# Reading a nanobody interface with a GIY-YIG homing endonuclease

The target, a GIY-YIG homing endonuclease sequence from Lachnospiraceae: MANWYKNLYVGETAKGRERKIRHQVNRGRFLPGLYLITYAANEKDQLDIIESRYLVQKRVRNTLPEIIGVAFGYQEALEIVREIAEEAFENTGDCDFRHFLQSNTPRQSSGASNL

The starting nanobody: EVQLVESGGGLVQPGGSLRLSCAASGRTSSINMMAWFRQAPGQEREFVAGIRSSDGSTLYADSVRGRFTNSRDNSKNTLYLQMNSLRAEDTAVYYCAALVVSVRRAEYPPNGEVYWGQGTLVTVSS

The target site includes a helical face carrying Val81, Ala85, Glu86, Phe89 and Glu90, the nearby Gly93 to Cys95 loop, and a loop and strand from Asp45 to Ile49. Numbering is sequential along each chain, with no antibody scheme. All structures and binding effects here are computed and would need testing in the laboratory. Each variant is compared with the working design, the best so far.

## P110A

Q: What happens when CDR3 trades a proline for alanine?

A: The variant is predicted to bind more tightly and becomes the working design. Pro110 packed against target Leu47, Ile49 and Val81. Alanine keeps the Val81 contact and makes backbone hydrogen bonds with target Gln46 and Leu47. Binder Tyr108 also pairs with the backbone of target Ile49, while binder Arg105 loses its bond to target Tyr74. Proline has no backbone NH, so replacing it probably helps CDR3 pair with the strand.

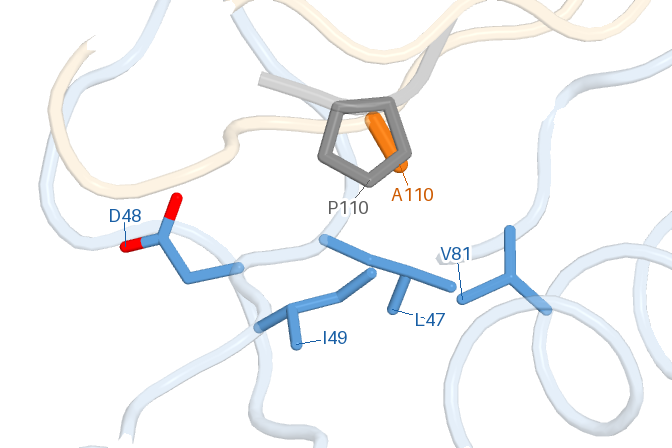
P110A beside target Leu47, Asp48, Ile49 and Val81, with the old side chain gray, the new one orange and the target blue. In every panel, a dashed line is a polar contact in that particular model; the discussion ignores those that don't recur across predictions.

## E113D

Q: Does shortening a CDR3 acid matter?

A: Predicted binding is about the same, and Glu113 stays. Either acid only grazes target Cys95.

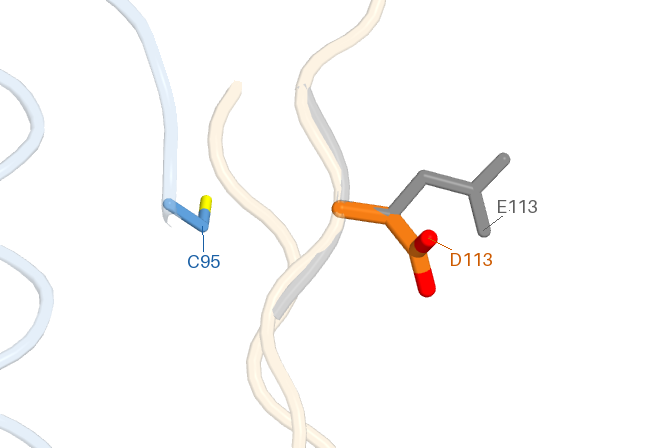
E113D near target Cys95.

## S102K + P109R

Q: How does CDR3 fare with added positive charge?

A: This pair is predicted to bind better and is carried forward. Pro109 rested against target Asp45; arginine keeps that contact and forms salt bridges with target Asp45 and Asp48. Binder position 102 has no lasting contact before or after. Charge pairing at 109 is the likelier cause, though neither substitution is tested alone.

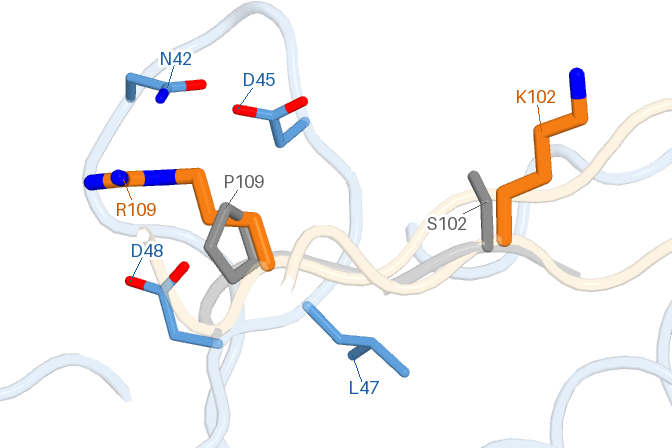
S102K + P109R, with target Asn42, Asp45, Leu47 and Asp48.

## L59G + Y108R

Q: What follows from removing a CDR2 side chain and putting arginine in CDR3?

A: Predicted binding hardly moves, so the working design stands. Leu59 only brushed target Glu90, and glycine loses that touch. Arg108 gives up tyrosine's packing on target Ile49 and Tyr74 but keeps the backbone bond to Ile49, which may matter more than the ring.

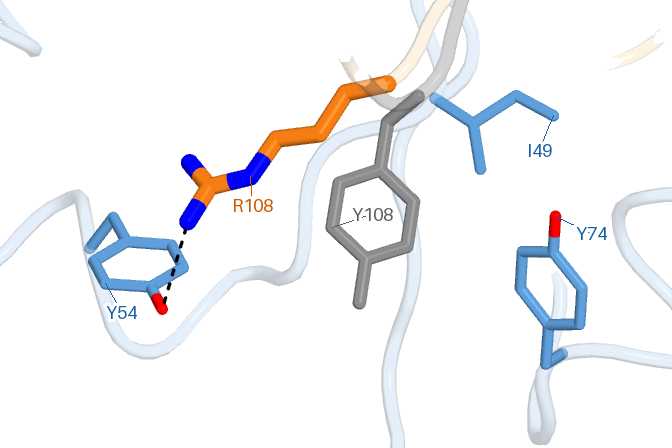
Y108R beside target Ile49, Tyr54 and Tyr74.

## L99K + Y108L

Q: What do lysine and leucine do at these CDR3 positions?

A: The variant is predicted to bind far more weakly and is dropped. Leu108 retains tyrosine's contacts. Lys99 lies against target Ala85, Glu86 and Phe89, as leucine did, and also reaches Cys95. Burying a charge in this largely nonpolar patch is a plausible cost, though the pair is not separated. Binder Ala110 also loses its backbone bond to target Gln46, but that happened in the previous variant without a penalty.

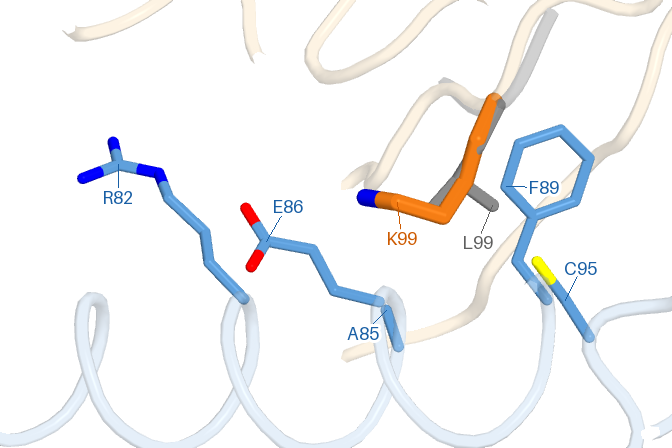
L99K among target Arg82, Ala85, Glu86, Phe89 and Cys95.

## S54A + V114L

Q: What about alanine in CDR2 and a larger aliphatic residue in CDR3?

A: There is no clear change in predicted binding, and neither is kept. Binder position 54 makes no steady contact either way. Leu114 covers target Phe89, Asp94 and Cys95 just as valine did, while binder Trp116 loses touch with target Gly93.

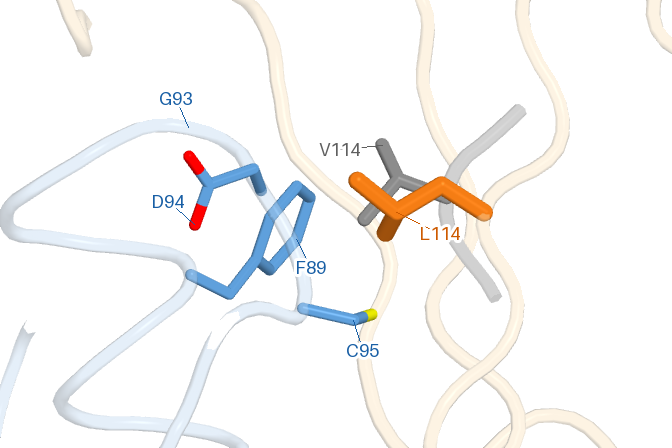
V114L beside target Phe89, Gly93, Asp94 and Cys95.

## V103A + R109K

Q: How does CDR3 respond to a trimmed valine and a different base?

A: Tighter binding is predicted, and this becomes the working design. Ala103 largely gives up valine's packing on target Leu78. Lys109 packs against target Asp45 and Asp48 but forms a salt bridge only with Asp48. Elsewhere, binder Arg105 gains a hydrogen bond to target Tyr35 and packs on Tyr74. Binder Ala110 replaces Tyr108 in packing against target Ile49, but loses its bond to target Gln46. The loop may settle more comfortably, though the contacts single out neither substitution.

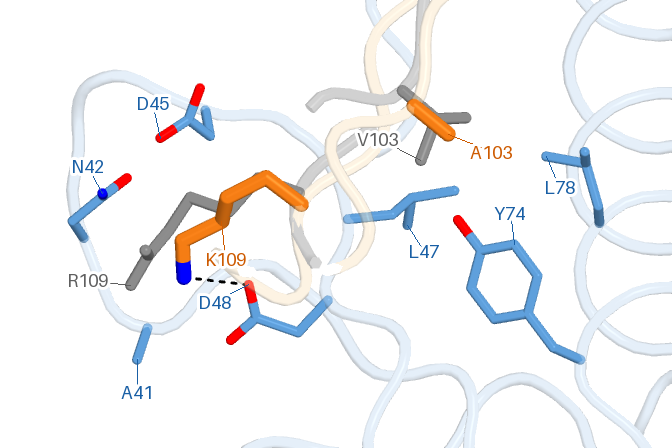
V103A + R109K, with target Asp45, Asp48, Tyr74 and Leu78.

## R52F + G112H

Q: What if CDR2 and CDR3 each gain an aromatic ring?

A: The pair is predicted to bind much worse and is discarded. Phe52 still touches target Glu86 but cannot form arginine's salt bridge. His112 hydrogen-bonds to target Gln46, as glycine's backbone did, and packs on Cys95 and Phe97, while binder Val114 loses target Asp94. A nonpolar ring beside an acid, or a rigid ring replacing glycine, could be responsible.

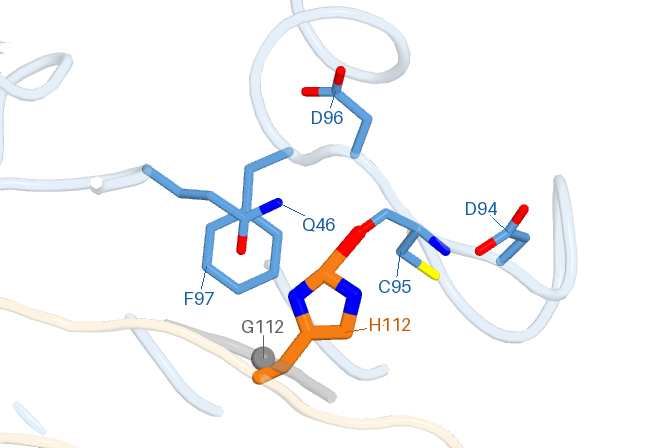
G112H near target Gln46, Asp94, Cys95 and Phe97.

## A35L + L99F

Q: What comes of enlarging hydrophobic residues in CDR1 and CDR3?

A: Predicted binding is weaker, so the working design remains. Both positions still contact target Phe89, and Phe99 extends to target Cys95 and Phe97. However, binder Met33 and Ala97 lose Phe89, and binder Phe47 loses target Glu90. The extra bulk seems to push neighbors off the helix.

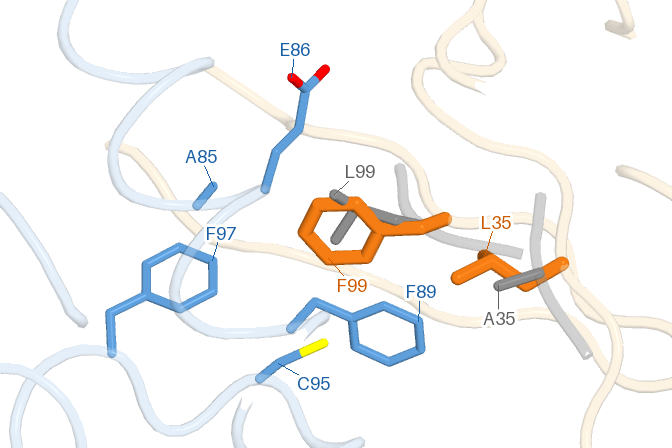
A35L + L99F, with target Ala85, Glu86, Phe89, Cys95 and Phe97.

## Y108G + G112M

Q: What if CDR3 loses a side chain in one place and gains one in another?

A: The prediction is essentially level, and the pair is not adopted. Gly108 keeps the backbone bond to target Ile49 but loses tyrosine's hydrogen bond and packing with target Tyr54. Met112 retains the bond to target Gln46 and adds packing on Ala85, Ala88 and Cys95 to Phe97. Gains and losses may cancel. Position 112 can apparently hold a flexible side chain, so size alone is unlikely to explain the histidine variant.

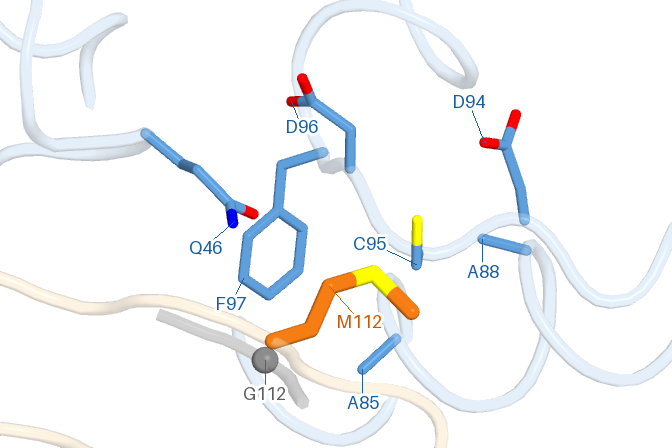
G112M among target Gln46, Ala85, Ala88, Cys95 and Phe97.

## A110W + N111W

Q: How do adjacent tryptophans fare in CDR3?

A: This variant is predicted to bind far worse and is set aside. Trp110 keeps the backbone pairing and reaches target Leu78, but Trp111 loses asparagine's hydrogen bonds to target Asp45 and Gln46. Binder Gly112 also loses its bond to Gln46, and binder Arg105 leaves target Tyr35 and Tyr74. The added packing probably cannot repay the disrupted polar network.

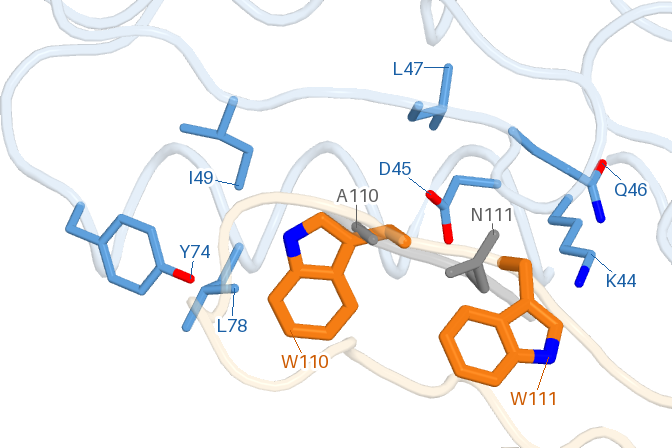
A110W + N111W, with target Asp45, Gln46, Leu47, Ile49 and Leu78.

## R52S

Q: What does serine do in place of the CDR2 arginine?

A: Predicted binding holds steady, and Arg52 stays. A hydrogen bond to target Glu86 replaces the salt bridge and packing. A polar partner seems sufficient here, so losing that bridge is unlikely by itself to explain R52F + G112H.

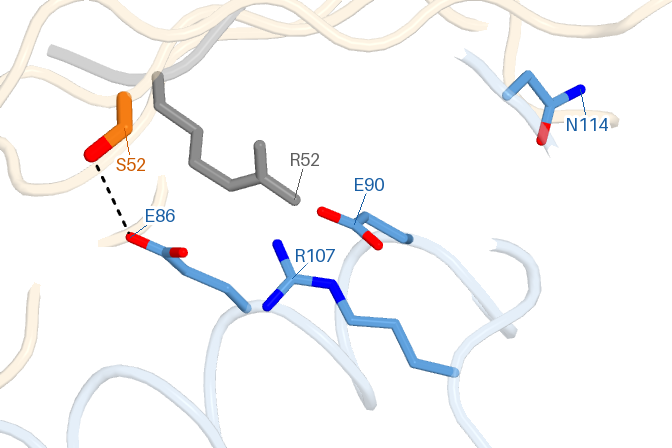
R52S with target Glu86 and Glu90.

## T58L

Q: Does a more hydrophobic CDR2 residue make a difference?

A: Little changes in the prediction, and Thr58 is retained. Neither side chain has a persistent contact with the target.

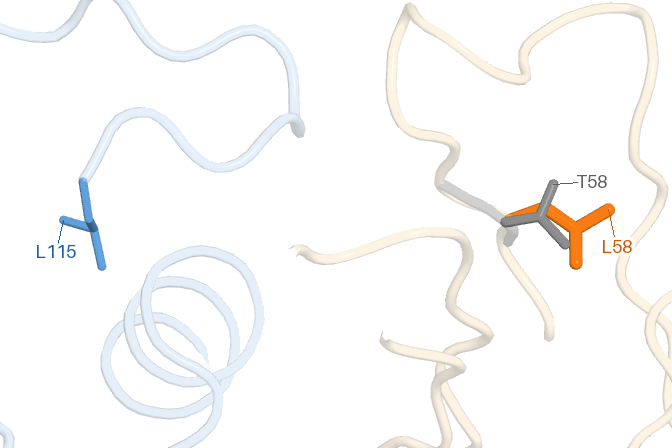
T58L with target Leu115.

## N32D + N111R

Q: What happens when asparagines in CDR1 and CDR3 become charged?

A: The variant is predicted to bind about as well and is not taken forward. Asp32 turns a glancing contact with target Arg82 into a salt bridge. Arg111 forms salt bridges with target Glu43 and Asp45 and still hydrogen-bonds to Gln46. Binder Lys109, however, loses its bridge to target Asp48, which may offset the gains.

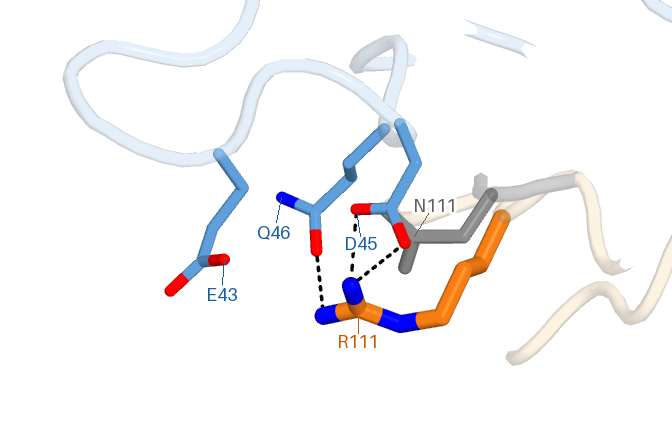
N111R beside target Glu43, Asp45 and Gln46.

## V114L

Q: What does this CDR3 leucine do on its own?

A: Predicted binding is again comparable, and Val114 stays. Leucine touches the same target residues, Phe89, Asp94 and Cys95, and binder Trp116 again loses target Gly93.

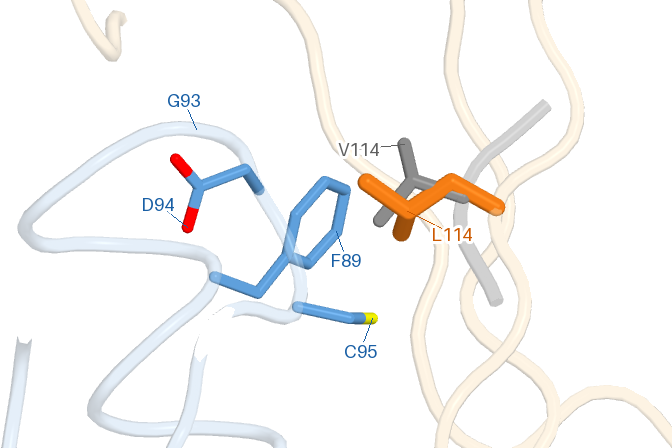
V114L alone, beside target Phe89, Gly93, Asp94 and Cys95.

## What this target wants from a binder

The best design comes from the V103A + R109K variant. It carries S102K + V103A + P109K + P110A relative to the start and is predicted to bind far more tightly, with a confidently modelled interface.

Its sequence: EVQLVESGGGLVQPGGSLRLSCAASGRTSSINMMAWFRQAPGQEREFVAGIRSSDGSTLYADSVRGRFTNSRDNSKNTLYLQMNSLRAEDTAVYYCAALVVKARRAEYKANGEVYWGQGTLVTVSS

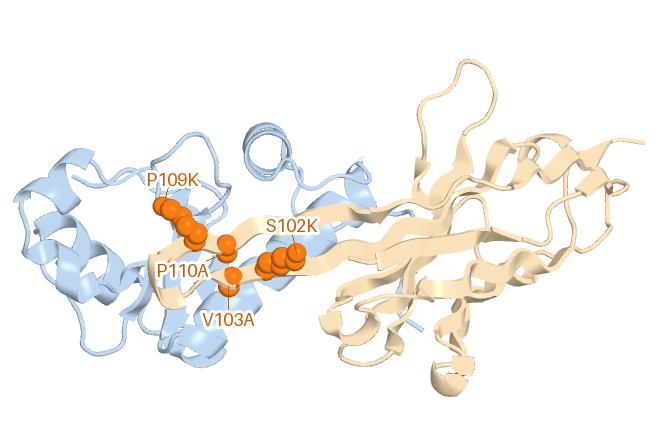
The final complex, with the target pale blue, the binder pale orange and side chains that differ from the start as orange spheres.

The predictions favor a snug nonpolar surround for target Phe89, supplied by binder Met33, Ala35, Phe37, Ala97, Leu99 and Val114. They also favor CDR3 backbone pairing with target Leu47 and Ile49, through binder positions 110 and 108. Alanine suits 110, while the side chain at 108 appears less critical.

The target's acids are best met by polar partners: a basic residue at binder position 109 for Asp48, a hydrogen-bonding residue at 111 for Asp45 and Gln46, and arginine or serine at 52 for Glu86.

The predictions argue against proline at 110. On the less certain evidence of paired substitutions, they also discourage charge at 99, extra bulk at 35 and 99, and aromatic rings at 52 and 112 or at 110 and 111, even when these add contacts.